User: What chemical problem does a nanobody face on this 4'-phosphopantetheinyl transferase domain-containing protein from the Patescibacteria group?

Target: MLGIDLVYLPEFEKKLKTFSLERIFLPHELSQNKSKESLVGIFAAKEAFFKAIGKKEDWLSVWIEKNKYGKPEIKTLLFDNKKIEVSISHAGEYVIAIVMIND

Starting nanobody: QVQLVESGGGLVQAGGSLRLSCAASGISLGPNPAAWYRQDPGKQRALVARISTDGTIGYDDSVKGRFTISRDNAKNTVHLQMNSLKPEDTAVYYCNALDQWTGKLYWGQGTQVTVSS

Predicted starting complex, target first:
Amino acid sequence: MLGIDLVYLPEFEKKLKTFSLERIFLPHELSQNKSKESLVGIFAAKEAFFKAIGKKEDWLSVWIEKNKYGKPEIKTLLFDNKKIEVSISHAGEYVIAIVMIND
Amino acid sequence: QVQLVESGGGLVQAGGSLRLSCAASGISLGPNPAAWYRQDPGKQRALVARISTDGTIGYDDSVKGRFTISRDNAKNTVHLQMNSLKPEDTAVYYCNALDQWTGKLYWGQGTQVTVSS
């Protein structure tokens, strides 16, 4: 399963004005990620994840951790029997995330 | 110390019902996502039902209309009502819960459900 998401930072910022961060991000994620750039990366990763699995809108059942090397990893309540790989890249005011899920 | 303990499993005939309970200590289930999984003999654990912080509920297609997940915040428990049980529902059932403040996911030890024909 594969999902990709491209986010334009100014449009993400406009969306923040219409809803609270707590609807999308765990308190843990908010405490660990203070910049808008890191938050938009997490948002893009969650959107790419939902595209990979068939469009679930439960934002708080999925969260991003960093491993001991600083690499992002997706954690989820939705399953524990699949390998999830994520990559996040930033360029200018854009962020892209790619998620791959294998059995 | 966080602990989840499942109960309510057992042997039941096909067409019967069971109610599973997951009691939590060291974590409040009300603000935290929780789920029920099952592990069929010789297989990996699979999602059965989930409940999100906002109360959104999801089910695996094989149990829709037969199983109901619910949460009792006063007792700090999550339940799985299993109706119209089939032999294919035979599995070890696990609950889990996410501590949304630490990002830690906790699992119970499981309860066996056996459905005989």
């Amino acid at each position: 399963m594969l999902g990709i998401d491209l986010v334009y930072l100014p449009e993400f910022e406009k969306k923040l004005k219409t809803f609270s961060l707590e609807r999308i991000f765990l308190p843990h994620e908010l405490s660990q990620n203070k910049s808008k750039e890191s938050l938009v990366g997490i948002f893009a990763a969650k959107e790419a994840f939902f595209k990979a699995i068939g469009k679930k809108e439960d934002w708080l059942s999925v969260w991003i951790e960093k491993n001991k090397y600083g690499k992002p990893e997706i954690k989820t309540l939705l399953f524990d029997n699949k390998k999830i790989e994520v990559s996040i890249s930033h360029a200018g005011e854009y962020v892209i995330a790619i998620v791959m899920i294998n059995d | 110390q966080v602990q989840l303990v499942e109960s309510g499993g057992g042997l039941v005939q096909a067409g019967g019902s069971l109610r599973l309970s997951c009691a939590a200590s060291g974590i409040s289930l009300g603000p935290n996502p929780a789920a029920w999984y099952r592990q069929d003999p010789g297989k990996q654990r699979a999602l059965v039902a989930r409940i999100s912080t906002d109360g959104t509920i999801g089910y695996d297609d094989s149990v829709k209309g037969r199983f109901t997940i619910s949460r009792d915040n006063a007792k700090n428990t999550v339940h799985l009502q299993m109706n119209s049980l089939k032999p294919e529902d035979t599995a070890v059932y696990y609950c889990n819960a996410l501590d949304q403040w630490t990002g830690k996911l906790y699992w119970g030890q499981g309860t066996q459900v056996t459905v005989s024909s």

Reply: It must cover greasy side chains while satisfying the charges beside them. The target presents Leu26, Pro27, Trp63, Leu77, Leu78 and Phe79 alongside acidic Asp58 and Asp80. The structures, and every gain or loss in binding, are computed and have not been checked by experiment. Numbering is sequential along each chain, not an antibody scheme.

User: The binder's Gln100, in CDR3, rests on target Pro27 and shares a backbone hydrogen bond with His28. Does Gln100 to Glu give better predicted affinity than the starting sequence?

Reply: No, poorer predicted affinity, with no reliable pose. The shape is nearly unchanged, so the negative charge is the likely liability.

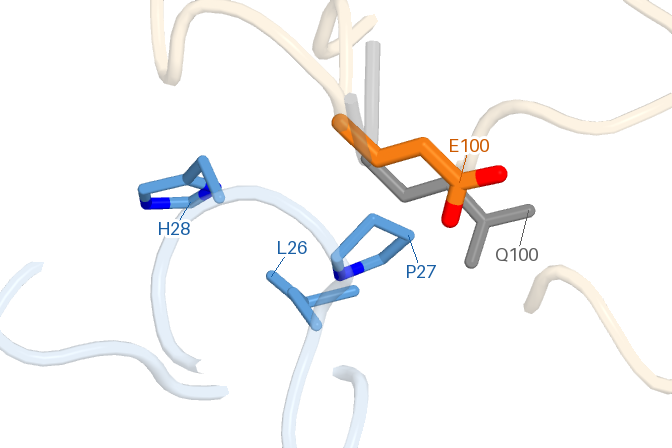
Gln100 to Glu near Leu26, Pro27 and His28, with the old side chain gray, the new one orange and target residues blue. Dashes in these pictures mark polar contacts in a single prediction; the description keeps to bonds found in a majority of the models.

User: CDR3's Leu105 grazes target Trp63, Thr76 and Leu77. Is it correct that Leu105 to Thr is predicted to outperform the parent sequence, the best so far?

Reply: Incorrect; it is predicted to underperform, and its placement is uncertain. Short, polar threonine may cover this greasy edge poorly.

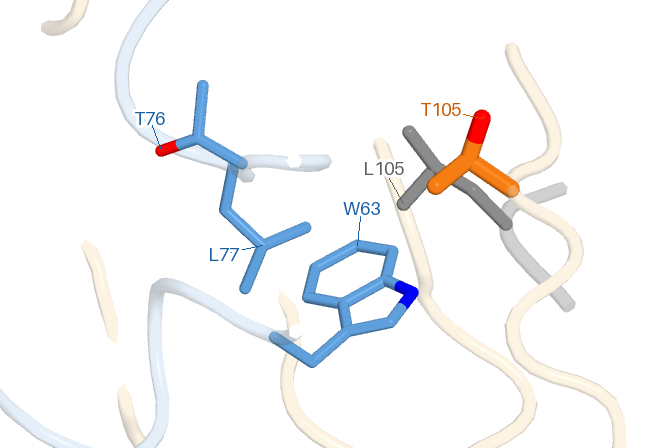
Leu105 to Thr near target Trp63, Thr76 and Leu77.

User: CDR3's Leu98 packs against target Leu26 and Trp63. With Leu98 to Ile, is the binder expected to hold on as well?

Reply: No, less well, and no clear binding mode emerges. Isoleucine is just as greasy but branches nearer the backbone, suggesting that shape matters here.

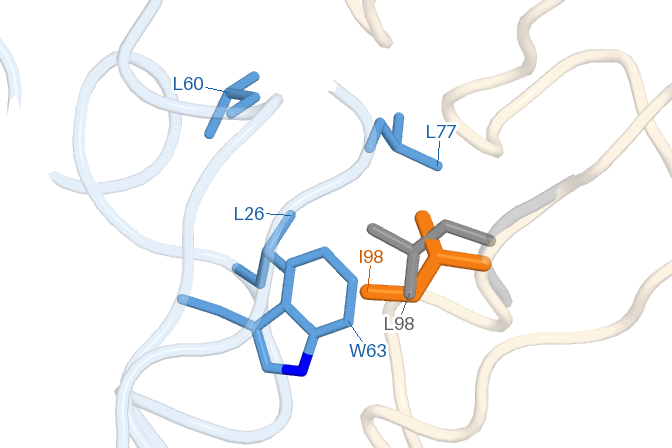
Leu98 to Ile near target Leu26, Leu60, Trp63 and Leu77.

User: CDR3's Trp101 lies against target Pro27. Does Trp101 to Asn improve predicted affinity?

Reply: No, predicted affinity is poorer, and the candidate docks unconvincingly. Aromatic faces stack well on proline, and a small amide probably cannot replace that surface.

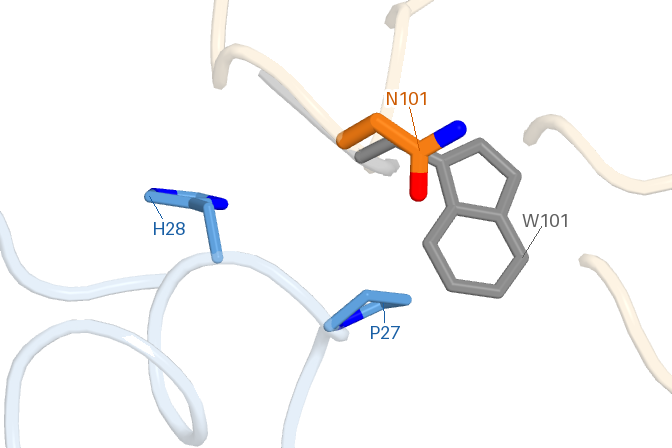
Trp101 to Asn near target Pro27 and His28.

User: Ser52, in CDR2, hydrogen bonds to target Asp58. Does Ser52 to Tyr outperform the parent sequence in the predictions?

Reply: It underperforms, without a trustworthy pose. Tyrosine keeps a hydroxyl, but its ring may be too bulky here.

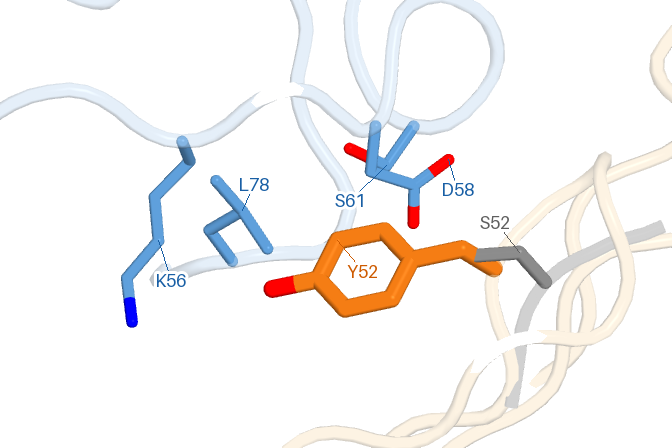
Ser52 to Tyr, laid onto the earlier design's pose, near target Lys56, Asp58, Ser61 and Leu78.

User: CDR2's Arg50 forms a salt bridge with target Asp58 and packs against Leu78. Does the modelled hold survive Arg50 to Leu?

Reply: Yes, and it is far better. Leu50 gives up both contacts and settles against target Leu77. Beside two target leucines, a compact hydrocarbon plausibly gains more than a salt bridge whose charges must shed water. This candidate becomes the parent sequence.

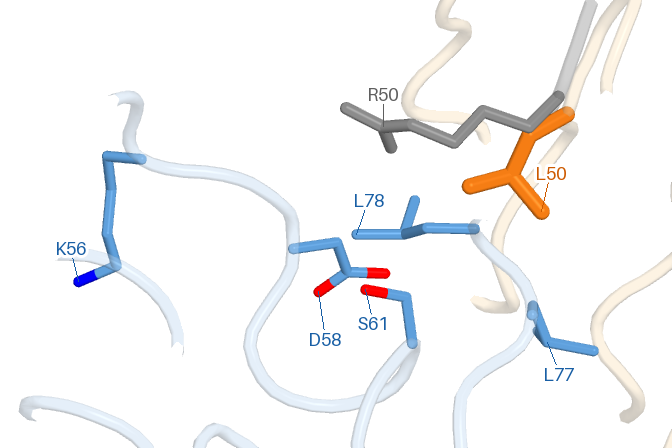
Arg50 to Leu near target Lys56, Asp58, Ser61, Leu77 and Leu78.

User: Pro33, in CDR1, sits against target Leu77. Does Pro33 to Ser give better computed affinity?

Reply: No, far poorer computed affinity, with no dependable pose. In this parent sequence, proline's packing or stiffness may help seat the binder.

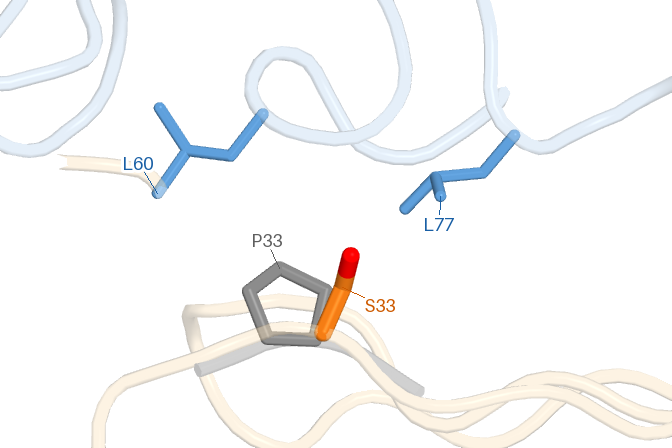
Pro33 to Ser, laid onto the earlier design's pose, near target Leu60 and Leu77.

User: CDR2's Asp54 makes no lasting target contact. Is Asp54 to Gly predicted to outperform the parent sequence?

Reply: It is predicted to underperform badly, and the complex is poorly defined. The contacts do not explain this.

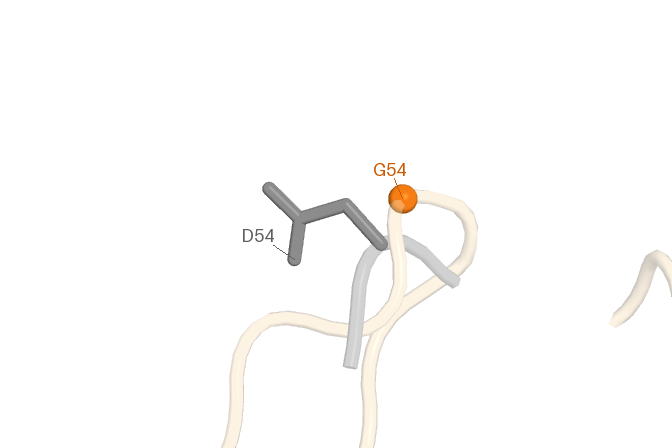
Asp54 to Gly, with no target residue close enough to draw.

User: In CDR3, Thr102 makes a backbone hydrogen bond to target His28, and Gly103 now brushes His28, Trp63 and Glu65. With Thr102 to Ser and Gly103 to Gln, is the expected hold as good?

Reply: No, it is far weaker, and the binder finds no settled position. Glutamine could crowd the loop, but the two substitutions cannot be separated.

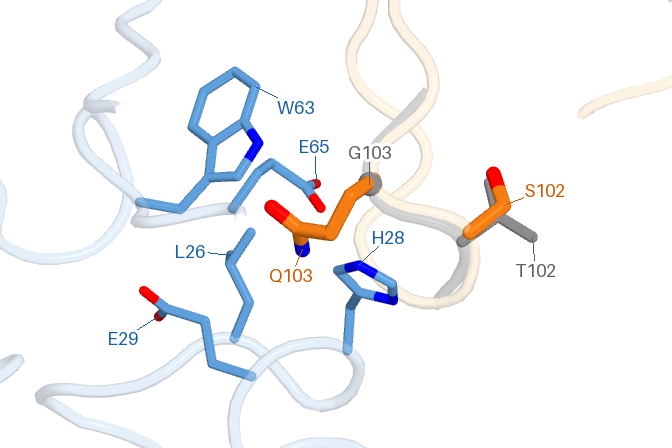
Thr102 to Ser and Gly103 to Gln, laid onto the earlier design's pose, near target Leu26, His28, Glu29, Trp63 and Glu65.

User: The binder's Trp101 covers target Pro27, while Thr102 bonds to His28. Do Trp101 to Tyr and Thr102 to Met together raise predicted affinity?

Reply: No, predicted affinity is poorer. Tyr101 still packs against Pro27, but Met102 only skims His28, without the hydrogen bond. The smaller ring, the lost bond or both could be responsible.

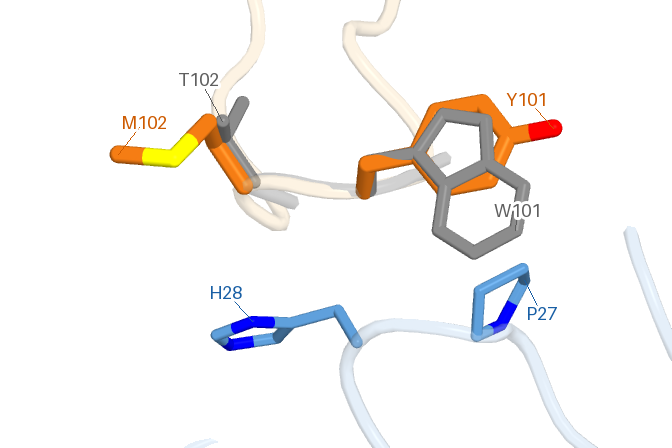
Trp101 to Tyr and Thr102 to Met near target Pro27 and His28.

User: The binder's Gly103 lightly touches target His28, Trp63 and Glu65, and Leu105 now packs against Leu77. Is Gly103 to Leu with Leu105 to Met predicted to outperform the parent sequence?

Reply: It is predicted to underperform by a wide margin, with no credible pose. Bulk at 103 is again a suspect, though methionine may contribute.

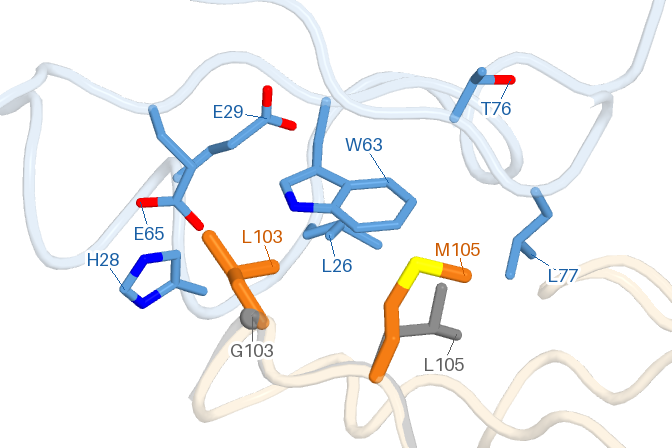
Gly103 to Leu and Leu105 to Met, laid onto the earlier design's pose, near target Leu26, His28, Glu29, Trp63, Glu65, Thr76 and Leu77.

User: Take that same glycine, with its faint contacts. Does the binder hold on as well in the model with Gly103 to Ile alone?

Reply: No, far less well, and its placement is unresolved. Every candidate with a side chain here suffers, suggesting that the loop needs glycine's small size or backbone freedom.

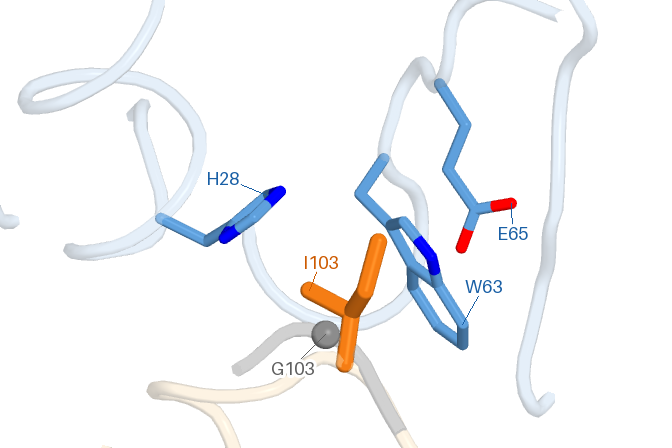
Gly103 to Ile near target His28, Trp63 and Glu65.

User: The binder's Leu105 leans on target Leu77. Does Leu105 to Ile give better predicted affinity?

Reply: No, poorer predicted affinity, although Ile105 packs against both Trp63 and Leu77. The contacts do not account for the drop. Like threonine, isoleucine branches next to the backbone, which may suit this position badly.

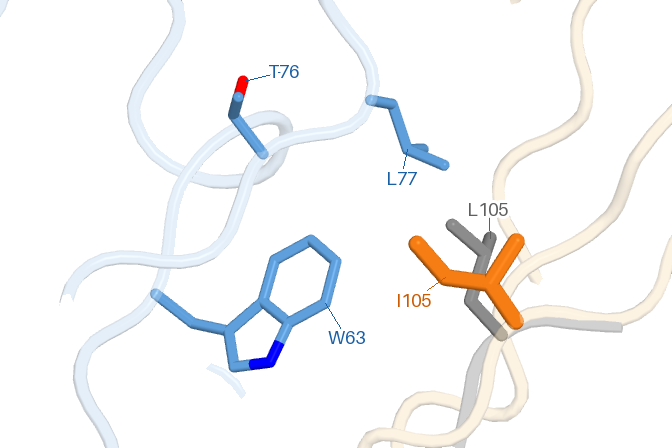
Leu105 to Ile near target Trp63, Thr76 and Leu77.

User: The binder's Gln100 still meets target Pro27 and the His28 backbone. Does Gln100 to Phe outperform the parent sequence in computed binding?

Reply: It underperforms heavily and has no convincing pose. With glutamate also disfavored, the position seems to prefer a flexible, neutral, polar side chain.

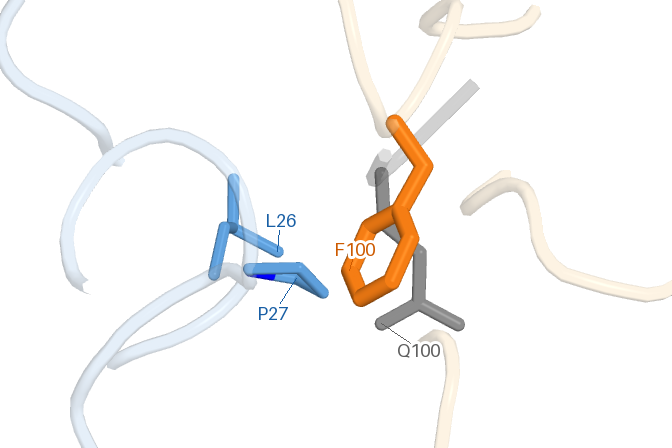
Gln100 to Phe near target Leu26 and Pro27.

User: The binder's Ser52 hydrogen bonds to target Asp58, while Asp54 has no steady partner. With Ser52 to Val and Asp54 to Gly, is the predicted hold as good?

Reply: Yes, and even better. Val52 packs against target Asp58 and Ser61, while Gly54 still has no steady contact. The binder's Thr56 now packs against Asp58 and hydrogen bonds to it, and Leu50 loses its contact with Leu77. CDR2 seems to resettle, with Thr56 taking over serine's role. Gly54 alone is harmful and Val52 is never tried alone, so the credit belongs to the pair. Both enter the parent sequence.

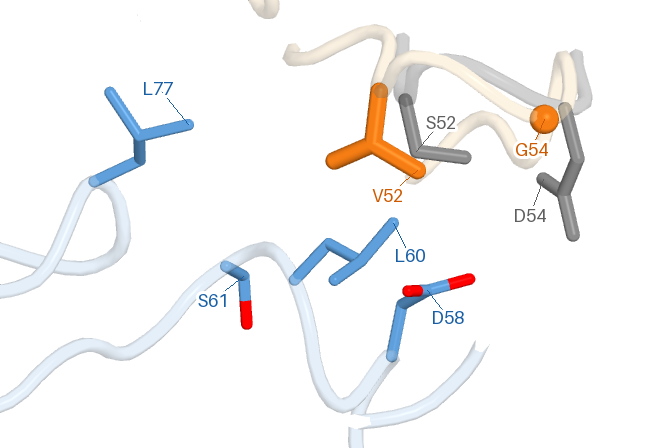
Ser52 to Val and Asp54 to Gly near target Asp58, Leu60, Ser61 and Leu77.

User: The binder's Leu98 remains against target Leu26 and Trp63. Does Leu98 to Phe improve expected affinity?

Reply: No, expected affinity is far poorer, and no firm pose appears. Together with the isoleucine result, this suggests a recess that fits leucine closely.

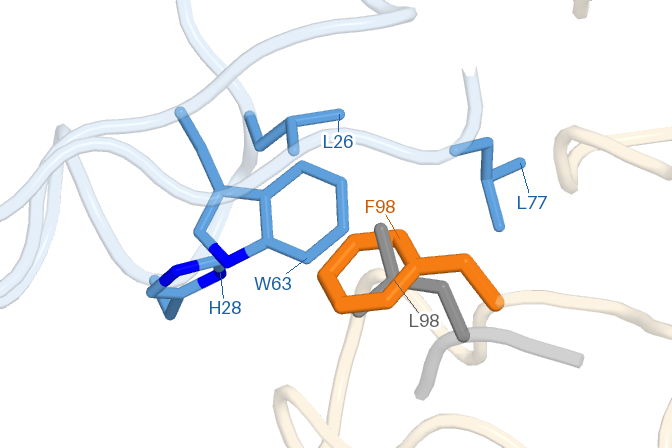
Leu98 to Phe near target Leu26, His28, Trp63 and Leu77.

User: The binder's Pro33 still contacts target Leu77. Is it correct that Pro33 to Leu is predicted to outperform the parent sequence?

Reply: Incorrect; it is predicted to do much worse, with the docking left uncertain. Leucine may be too large for this space.

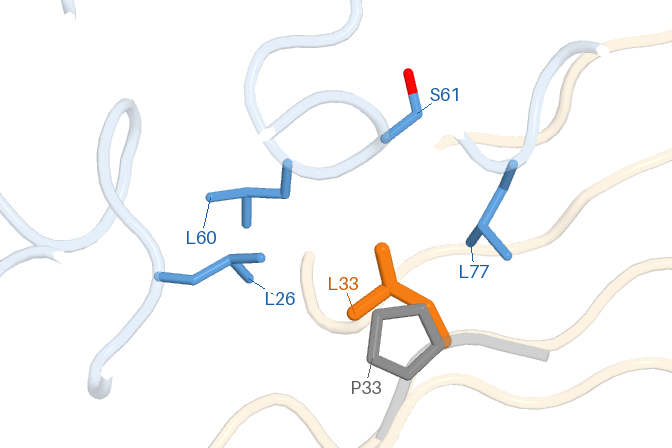
Pro33 to Leu near target Leu26, Leu60, Ser61 and Leu77.

User: Starting from the current parent sequence, with that proline on target Leu77, does the modelled hold survive Pro33 to Ser?

Reply: Yes, and it is far better, so this candidate becomes the parent sequence. Ser33 only grazes Leu77, but the binder's Leu50 regains that contact and Thr53 packs against target Leu60, while Val52 leaves Ser61. The same substitution is strongly disfavored before Val52 and Gly54 arrive, so a small residue here probably helps only once CDR2 can settle into these contacts.

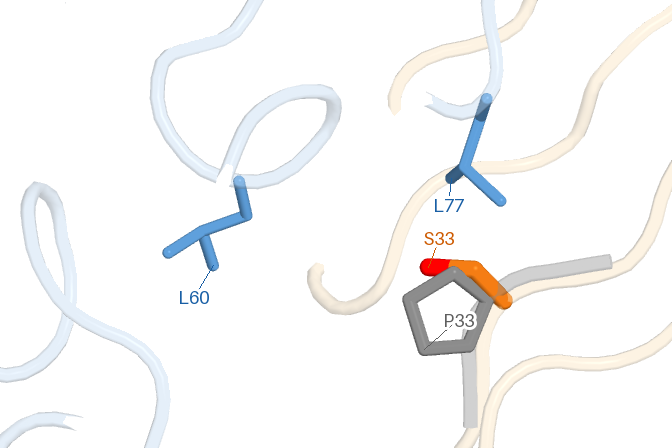
Pro33 to Ser near target Leu60 and Leu77.

User: Which design is best overall?

Reply: The one carrying Pro33 to Ser, Arg50 to Leu, Ser52 to Val and Asp54 to Gly. It is predicted to bind far better than the start, with a confidently modelled interface.

Final nanobody: QVQLVESGGGLVQAGGSLRLSCAASGISLGPNSAAWYRQDPGKQRALVALIVTGGTIGYDDSVKGRFTISRDNAKNTVHLQMNSLKPEDTAVYYCNALDQWTGKLYWGQGTQVTVSS

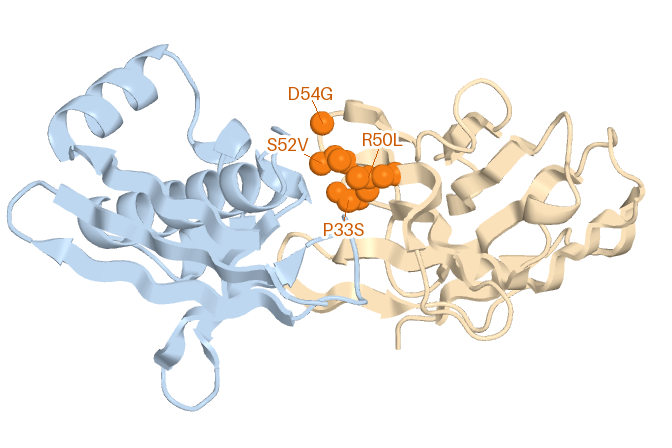
The final complex, with the target pale blue, the binder pale orange and the side chains that differ from the start as orange spheres.

User: What does this target want from a binder?

Reply: The predictions favor keeping CDR3 intact: Leu98 against target Leu26, Trp63 and Leu77, neutral Gln100 and large aromatic Trp101 on Pro27, and leucine at 105. Binder residues 100 to 102 make backbone hydrogen bonds to target His28, and Gly103 makes one to Trp63.

In CDR2 they favor compact, uncharged side chains: Leu50 on target Leu77, Val52 and Thr53 on Leu60, and Thr56 hydrogen bonding to Asp58. Gly54 is favored only alongside Val52, and Ser33 only after that pair is present.

The framework, never varied here, grips the target loop from Leu77 to Asn81. The binder's Tyr37 hydrogen bonds to its backbone, Leu47 covers Leu78, Gln44 meets Asn81, and Arg45 forms a salt bridge with Asp80, which Trp107 also touches.

The predictions argue against bulk at binder positions 33, 52 and 103, isoleucine or phenylalanine at 98, an acid or aromatic ring at 100, a small polar residue at 101, and branching next to the backbone at 105. They also favor leucine over arginine at 50, even at the cost of a salt bridge.